The target is a KTSC domain-containing protein from a Dehalococcoidia bacterium.

Target sequence: MAVSWQSVESTNINQIGYDAGTQELSVRFNSGAEYVYKDVPGSVYADFLDSDSKGKFLNENIKSQYEYARV

Starting minibinder sequence: MSSLEIDKAEARKILKIAKEMEAKLKKGKKVDAKDLLEQVTKTNKIMEKNSDDQDGLIFLLEIEGDLKRGVELANDEALVVAQTMIRMAKALLN

Co-folded model of the target and the binder:
Amino acid sequence: MAVSWQSVESTNINQIGYDAGTQELSVRFNSGAEYVYKDVPGSVYADFLDSDSKGKFLNENIKSQYEYARV
Amino acid sequence: MSSLEIDKAEARKILKIAKEMEAKLKKGKKVDAKDLLEQVTKTNKIMEKNSDDQDGLIFLLEIEGDLKRGVELANDEALVVAQTMIRMAKALLN
Repeated sequence: MAVSWQSVESTNINQIGYDAGTQELSVRFNSGAEYVYKDVPGSVYADFLDSDSKGKFLNENIKSQYEYARV
Repeated sequence: MSSLEIDKAEARKILKIAKEMEAKLKKGKKVDAKDLLEQVTKTNKIMEKNSDDQDGLIFLLEIEGDLKRGVELANDEALVVAQTMIRMAKALLN
């Protein structure tokens, strides 16, 4: 399944993307840096999309919970 | 002296150095990776306690990890790092 990218309003985060088939969440920063978070449930991604602050949600709910790598 | 006043003094030092880094990067010059890691680490330490800018914080936390692993940043990326440190230091000082 292909990654579905969405632009976000943030000072540092540019786009978020999700591949439901692999459960990989991608975060692209305005700097060009990109990170992939592994084994992220679709419900967590849905909550991320609905969050008021993408940076806060990422820091509190994703970064500490899921393995990730810079791509 | 309060914990916040100590952190503000550190933020003033970070701001000066980050502005110097920004100036070098705008001229197309490279910034030493160890120097950049030092300043990002210091920034993250004080901003985790003091900043409401979670978008800047998560970005700099990811960058700190990359620099610790030896990732070399392109100048464009390093410029955004310096600018983020400047933005966050200015916010704490105001």

All structures and binding effects described here are predicted by computation, and none has been measured.

## Trial 1: position 59

The starting design is the first reference, the design that a trial builds on and is compared with. This trial puts histidine in place of Phe59, a residue on binder helix 3 that lies against the target's Asn12, Phe29 and Ser31.

Predicted binding is improved, and the variant becomes the reference. His59 still rests on the target's Asn12 and Phe29 and adds hydrogen bonds to Asn12 and Ser31, while the binder's Ile58 now reaches Phe29. A ring with polar nitrogens probably suits this partly polar patch better than a hydrocarbon ring.

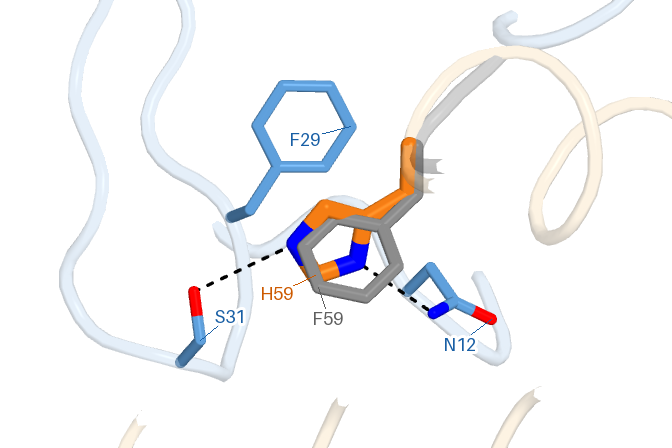
Histidine in place of Phe59 near the target's Asn12, Phe29 and Ser31, with the old side chain gray, the new one orange and target residues blue. Each close-up shows one of several predicted models, with close polar atoms joined by dashes; some don't hold up in repeat predictions, and the text doesn't count them.

## Trial 2: positions 62 and 87

The binder takes methionine in place of Glu62 and lysine in place of Arg87. Glu62 sits among the target's Phe29, Tyr35 and Tyr68, hydrogen-bonding to Tyr37 and Tyr68 and forming a salt bridge with Lys63. Arg87, on helix 4, hydrogen-bonds to the target's Thr11 and Asn12.

The pair comes out ahead in the prediction, and both substitutions enter the reference. Met62 trades the polar bonds for packing against the same aromatic rings and Lys63. Lys87 keeps the arginine's hydrogen-bond partners, and the binder's Asp55 picks up the target's Ile13. Removing a charge from an aromatic pocket is a plausible benefit, though this trial cannot divide the credit.

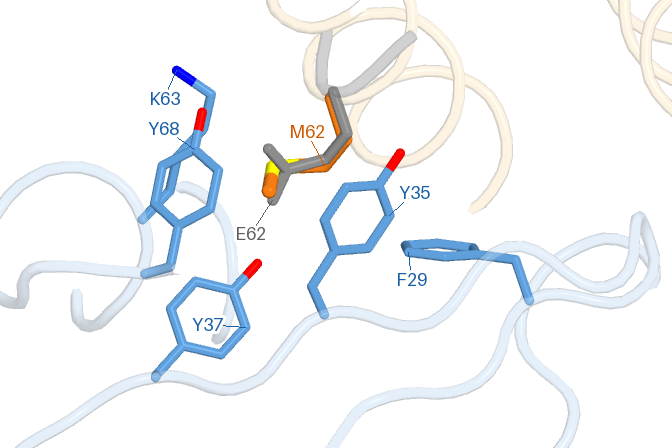
Methionine in place of Glu62, with the target's Phe29, Tyr35, Tyr37, Lys63 and Tyr68.

## Trial 3: positions 77 and 87

Helix 4 receives aspartate in place of Glu77 and tyrosine in place of Lys87. Glu77 touches the target's Ser31 and forms a salt bridge with its Arg70, while Lys87 bonds to its Thr11 and Asn12.

The variant ranks far worse and is dropped. No reliable binding arrangement emerges, so the new contacts are unknown. Either a shorter acid or a rigid ring could disturb the polar contacts of this helix.

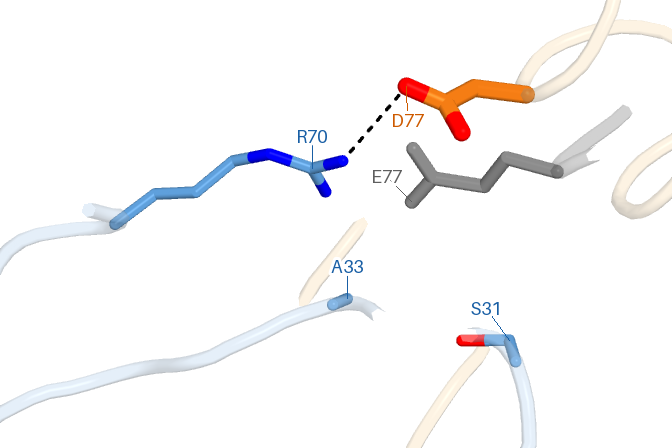
Aspartate in place of Glu77, with the target's Ser31, Ala33 and Arg70.

## Trial 4: positions 54 and 66

This trial has glutamate in place of Gln54 and asparagine in place of Asp66, both on helix 3. Gln54 lies against the target's Gly55 and Lys56. Asp66 hydrogen-bonds to the target's Tyr35 and pairs with its Arg70.

A much weaker binder is expected, and the reference stands. The model cannot place the variant with confidence. A neutral asparagine cannot form the salt bridge, which may be the cost, but the added charge at position 54 could also matter.

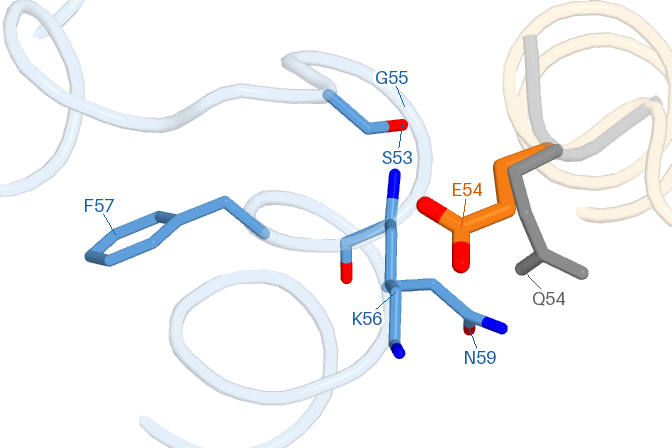
Glutamate in place of Gln54, overlaid on the earlier design's pose, with target residues including Gly55, Lys56 and Asn59.

## Trial 5: positions 62 and 77

Here the binder carries alanine in place of Met62 and aspartate in place of Glu77. Met62 fills the target's aromatic pocket, and Glu77 contacts the target's Ser31 and Arg70.

Predicted binding is sharply reduced, so neither substitution is kept. The complex is too uncertain to read. Alanine would leave the pocket largely empty, but Asp77 is shared with trial 3 and might account for both results.

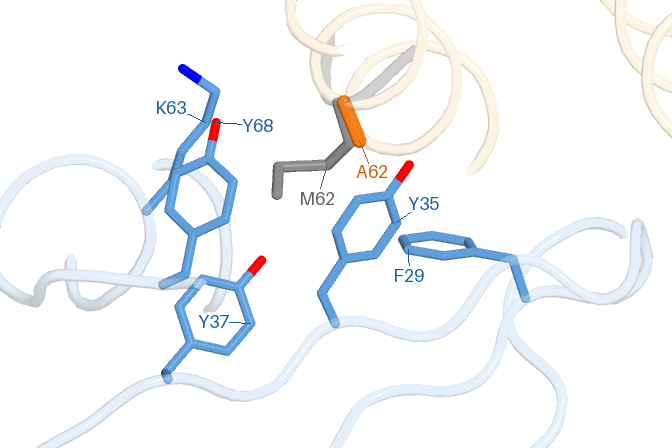
Alanine in place of Met62, overlaid on the earlier design's pose, with the target's Phe29, Tyr35, Tyr37, Lys63 and Tyr68.

## Trial 6: position 3

The substitution is valine in place of Ser3, a residue on binder helix 1 with no lasting contact with the target.

Predicted binding is essentially unchanged, and the reference keeps its serine. Valine makes no steady contact either, so the position probably lies too far from the interface to matter.

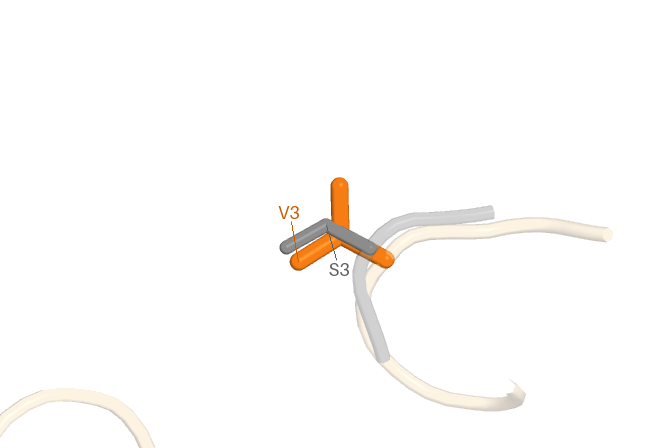
Valine in place of Ser3, with no target residue near enough to be drawn.

## Trial 7: position 55

Helix 3 takes valine in place of Asp55. The aspartate hydrogen-bonds to the target's Ser10 and to the backbone of its Gly55, and also touches its Ile13.

This is expected to reduce affinity greatly, and it is not retained. The variant finds no dependable pose. Valine's side chain cannot hydrogen-bond, so it likely removes an anchor between a target loop and a target helix.

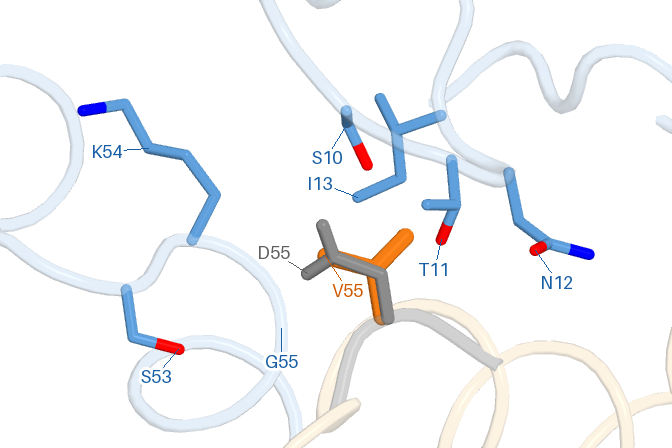
Valine in place of Asp55, with target residues including Ser10, Ile13 and Gly55.

## Trial 8: position 62

This trial puts tyrosine in place of Met62, which nestles among the target's Phe29, Tyr35, Tyr37, Lys63 and Tyr68.

The variant falls far behind in the prediction, and methionine stays. Tyr62 touches the same residues and even hydrogen-bonds to the target's Tyr37, while the binder's Asp55 loses its contact with the target's Ile13. These changes hardly explain so large a drop. The pocket may accommodate a flexible chain more easily than a bulky ring.

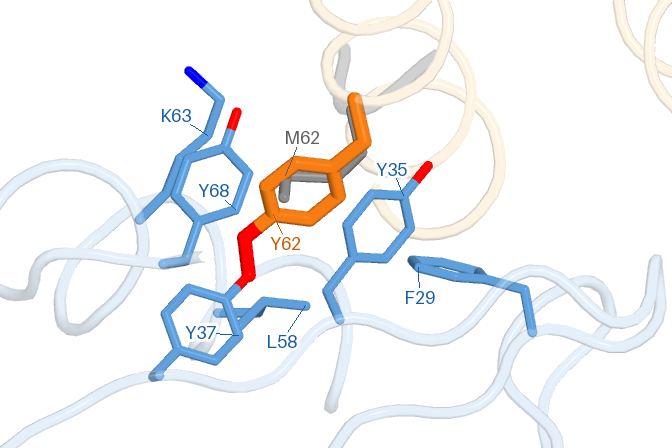
Tyrosine in place of Met62, with target residues including Phe29, Tyr35, Tyr37 and Tyr68.

## Trial 9: positions 61 and 66

The binder has asparagine in place of Leu61 and glutamate in place of Asp66. Leu61 only grazes the target's Asn59 and Lys63, whereas Asp66 bonds to its Tyr35 and Arg70.

Predicted binding drops steeply, and the pair is discarded. There is no trustworthy pose to inspect. Glutamate keeps the charge but may overshoot its partners, and asparagine, a poor helix former, may unsettle helix 3.

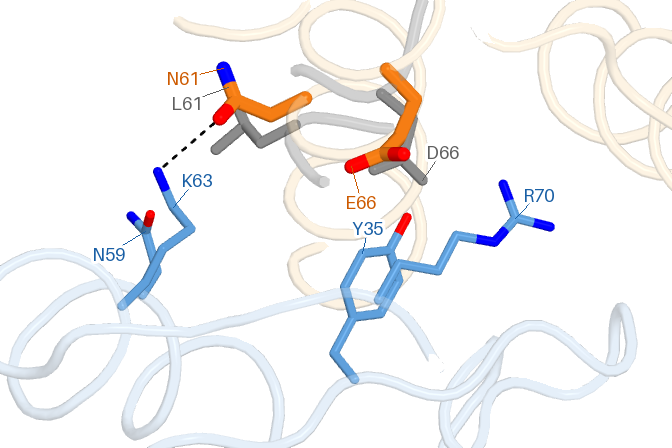
Glutamate in place of Asp66 and asparagine in place of Leu61, with the target's Tyr35, Asn59, Lys63 and Arg70.

## Trial 10: position 55

The substitution is glutamine in place of Asp55, the binder's link to the target's Ser10, Ile13 and Gly55 backbone.

The design ranks much worse, leaving the reference as it is. Its placement on the target is uncertain. Glutamine can hydrogen-bond, but it is longer and neutral. Taken with the valine result, this suggests that the site needs aspartate's short reach, its charge or both.

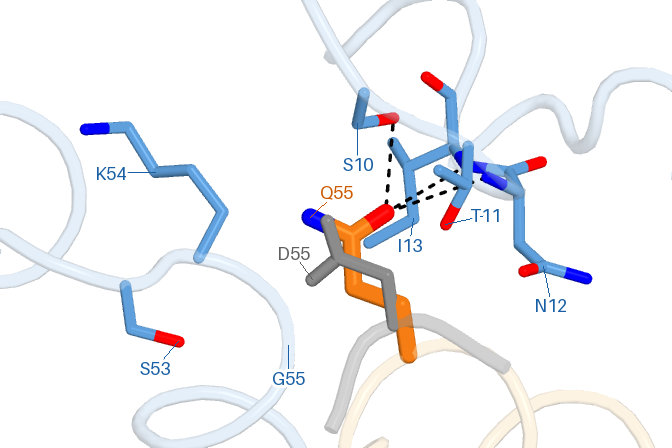
Glutamine in place of Asp55, with target residues including Ser10, Ile13 and Gly55.

## Trial 11: positions 63 and 87

This variant carries leucine in place of Ile63 and histidine in place of Lys87. Ile63, on helix 3, brushes the target's Tyr35 and Arg70, and Lys87 hydrogen-bonds to its Thr11 and Asn12.

It is expected to be a far weaker binder and is set aside. Leu63 remains peripheral, but His87 holds no steady contact. The binder's Thr84 also loses its bond to the target's Asn12, and Glu77 leaves the target's Ser31. Histidine may be too short to hold helix 4 against the loop, though leucine could contribute.

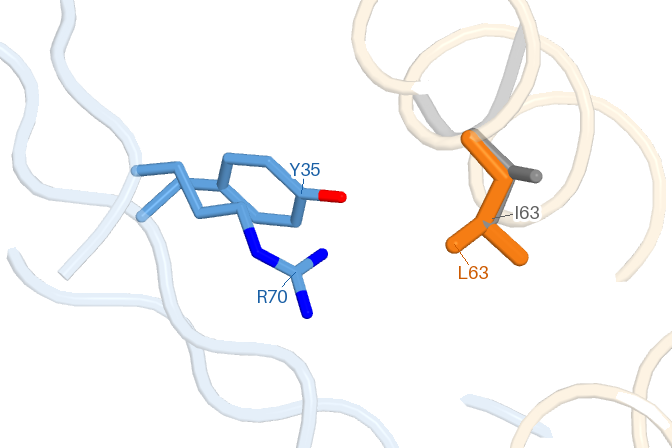
Leucine in place of Ile63, with the target's Tyr35 and Arg70.

## Trial 12: positions 54 and 80

The substitutions are tyrosine in place of Gln54 and threonine in place of Val80. Gln54 rests on the target's Gly55 and Lys56, and Val80, on helix 4, rests on its Ser31.

Together they come out far behind in the prediction, and neither is kept. Both new residues retain those contacts, but the binder's Met62 slips off the target's Phe29 and Glu77 off its Ser31. The binder may be seated slightly differently, with neither substitution identifiable as the cause.

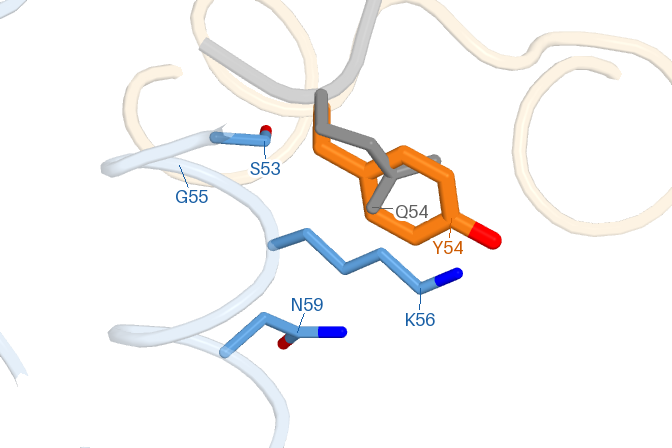
Tyrosine in place of Gln54, with the target's Ser53, Gly55, Lys56 and Asn59.

## Trial 13: position 77

Aspartate in place of Glu77 now appears alone. The glutamate touches the target's Ser31 and forms a salt bridge with its Arg70.

Predicted binding is severely reduced, so glutamate remains. No convincing complex is obtained. With the charge preserved, the likely fault is a side chain one carbon too short to pair well with the arginine. This substitution would suffice to explain trials 3 and 5, which therefore say little about Tyr87 or Ala62.

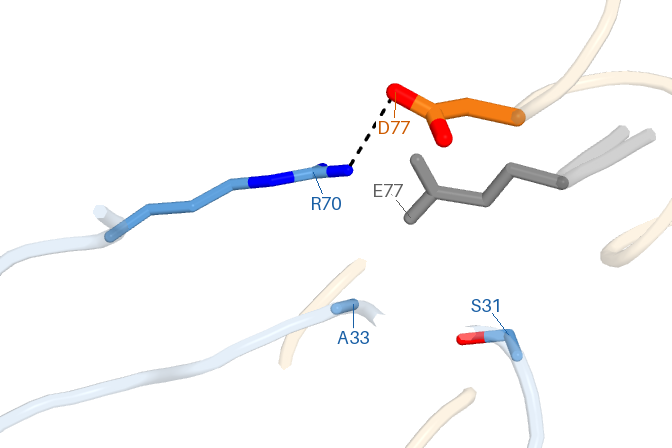
Aspartate in place of Glu77, with the target's Ser31, Ala33 and Arg70.

## Trial 14: positions 55 and 69

Helix 3 receives glutamine in place of Asp55 and methionine in place of Arg69. Asp55 bonds to the target's Ser10 and Gly55 backbone, while Arg69 just skims its Tyr68.

The variant ranks far worse and goes no further. It adopts a different pose, with Gln55 hydrogen-bonding to the target's Tyr37 and Lys63 backbone and Met69 lightly touching the target's Glu9. As in trial 10, losing the aspartate probably undermines the original arrangement, and the new bonds do not compensate.

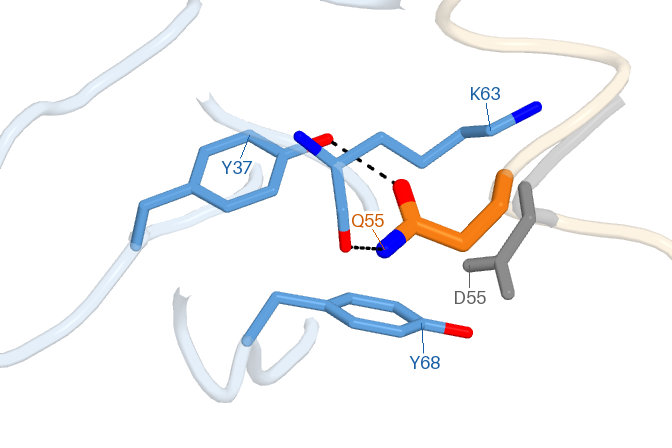
Glutamine in place of Asp55, with the old binder overlaid on the variant's pose and the target's Tyr37, Lys63 and Tyr68.

## Trial 15: positions 63 and 77

The binder takes methionine in place of Ile63 and aspartate in place of Glu77. Ile63 lies at the fringe of the target's Tyr35 and Arg70, and Glu77 pairs with that arginine.

A large loss of affinity is expected, and the reference is retained. The pose is again unresolved. Asp77 does this by itself, so the methionine cannot be judged.

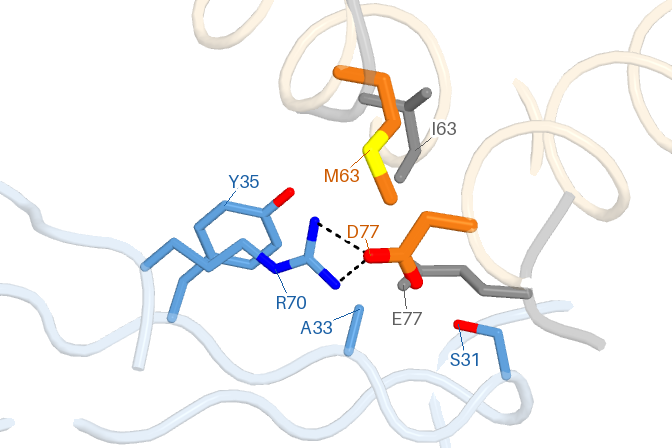
Aspartate in place of Glu77 and methionine in place of Ile63, with the target's Ser31, Ala33, Tyr35 and Arg70.

## Trial 16: positions 56 and 58

This trial has alanine in place of Gly56 and leucine in place of Ile58, both on helix 3. Gly56 makes only glancing contact with the target's Asn12. Ile58 packs against the target's Phe29, Gly55, Leu58, Asn59 and Lys63.

Predicted binding is reduced, less drastically than in the preceding trial, and neither substitution is adopted. The new leucine loses the target's Gly55 and Lys63, while Ala56 brushes its Thr11 and Asn12. Isoleucine's branching may fit the target helix better, or the added methyl group may crowd the loop.

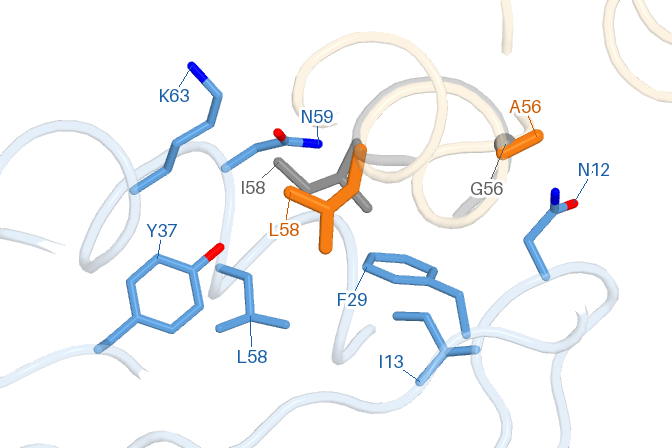
Leucine in place of Ile58 and alanine in place of Gly56, with target residues including Asn12, Phe29, Leu58, Asn59 and Lys63.

## Trial 17: positions 1 and 87

The binder has glutamine in place of Met1 and arginine in place of Lys87, restoring the starting residue there. Met1 has no steady target contact, and Lys87 hydrogen-bonds to the target's Thr11 and Asn12.

The pair is expected to enhance affinity, and the variant becomes the reference. Gln1 stays clear of the target and Arg87 bonds to the same partners, while the binder's Asp55 and Ile58 lose the target's Ile13 and Phe29, respectively. The contacts do not explain the gain. Arginine's broad guanidinium group may bond more favorably, but its effect is not isolated. The result also suggests that Met62 drove the gain in trial 2.

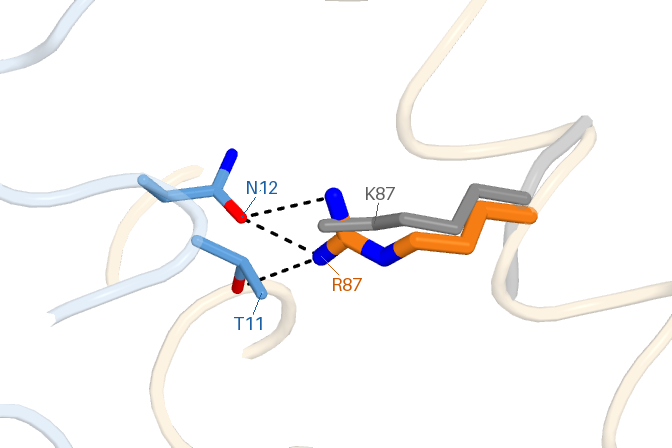
Arginine in place of Lys87, with the target's Thr11 and Asn12.

## Trial 18: position 63

The substitution is tyrosine in place of Ile63, which has only slight contact with the target's Tyr35 and Arg70.

The variant lands far behind in the prediction, so isoleucine stays. Tyr63 hydrogen-bonds to the target's Ser31 and touches its Ala33, but the binder's Glu77 loses Ser31 and Arg87 loses its bond to the target's Thr11. The large ring appears to gain its contacts at the expense of helix 4.

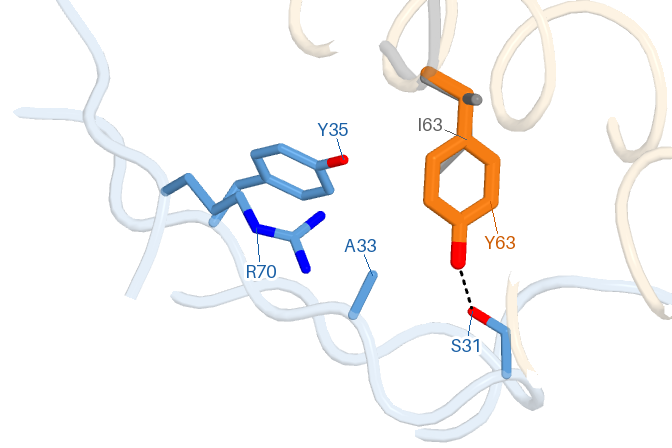
Tyrosine in place of Ile63, with the target's Ser31, Ala33, Tyr35 and Arg70.

## Trial 19: position 87

This trial puts glutamate in place of Arg87, which hydrogen-bonds to the target's Thr11 and Asn12.

Predicted binding is greatly reduced, and arginine is kept. Glu87 makes no lasting contact, and the binder's Thr84 loses the target's Asn12, as it does in the His87 variant. Asp55 and Ile58 regain the target's Ile13 and Phe29 to no avail. The loop seems to need a long, positively charged hydrogen-bond donor here.

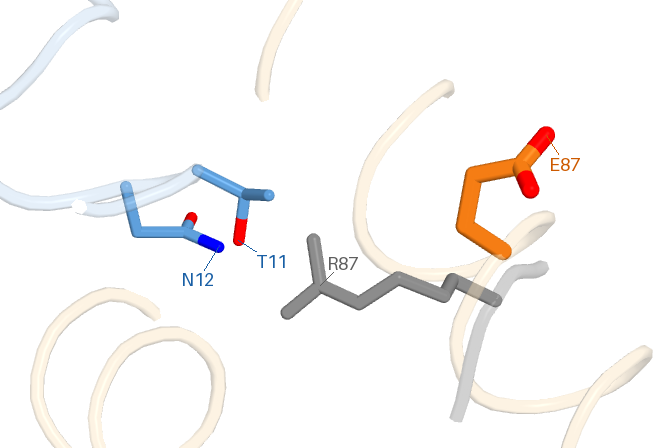
Glutamate in place of Arg87, with the target's Thr11 and Asn12.

## The resulting design

The best design overall comes from trial 17 and differs from the start by Gln1, His59 and Met62. It ranks far better than the starting design, and its interface is predicted with confidence.

Final sequence: QSSLEIDKAEARKILKIAKEMEAKLKKGKKVDAKDLLEQVTKTNKIMEKNSDDQDGLIHLLMIEGDLKRGVELANDEALVVAQTMIRMAKALLN

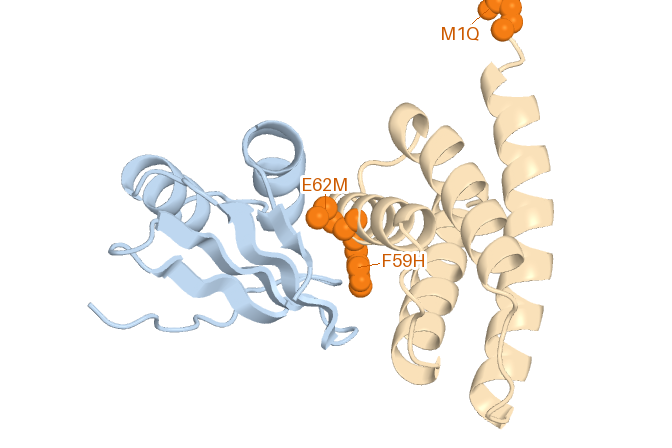
The whole final complex, with the target pale blue, the binder pale orange and side chains that differ from the start as orange spheres.

## What the predictions favor

Binder helices 3 and 4 carry the interface. On helix 3, the predictions favor aspartate at position 55 for the target's Ser10 and Gly55 backbone, histidine at 59 for its Asn12 and Ser31, and flexible, nonpolar methionine at 62 for its aromatic pocket. On helix 4, they favor glutamate at 77 to reach the target's Arg70, and a long basic residue at 87, probably best arginine, to hold its Thr11 and Asn12 alongside the binder's Thr84.

The binder's Gln54, Ile58, Asp66 and Val80 are also worth keeping, although each is changed only in paired trials. Asp66 gives the target's Arg70 another acidic partner, and Ile58 supplies packing against the target helix.

The predictions disfavor valine or glutamine at binder position 55, tyrosine at 62 or 63, a shorter acid at 77 and an acid at 87. An added hydrogen bond does not ensure better predicted binding here: the favored side chains are those whose length and shape appear to leave both helices seated on the target.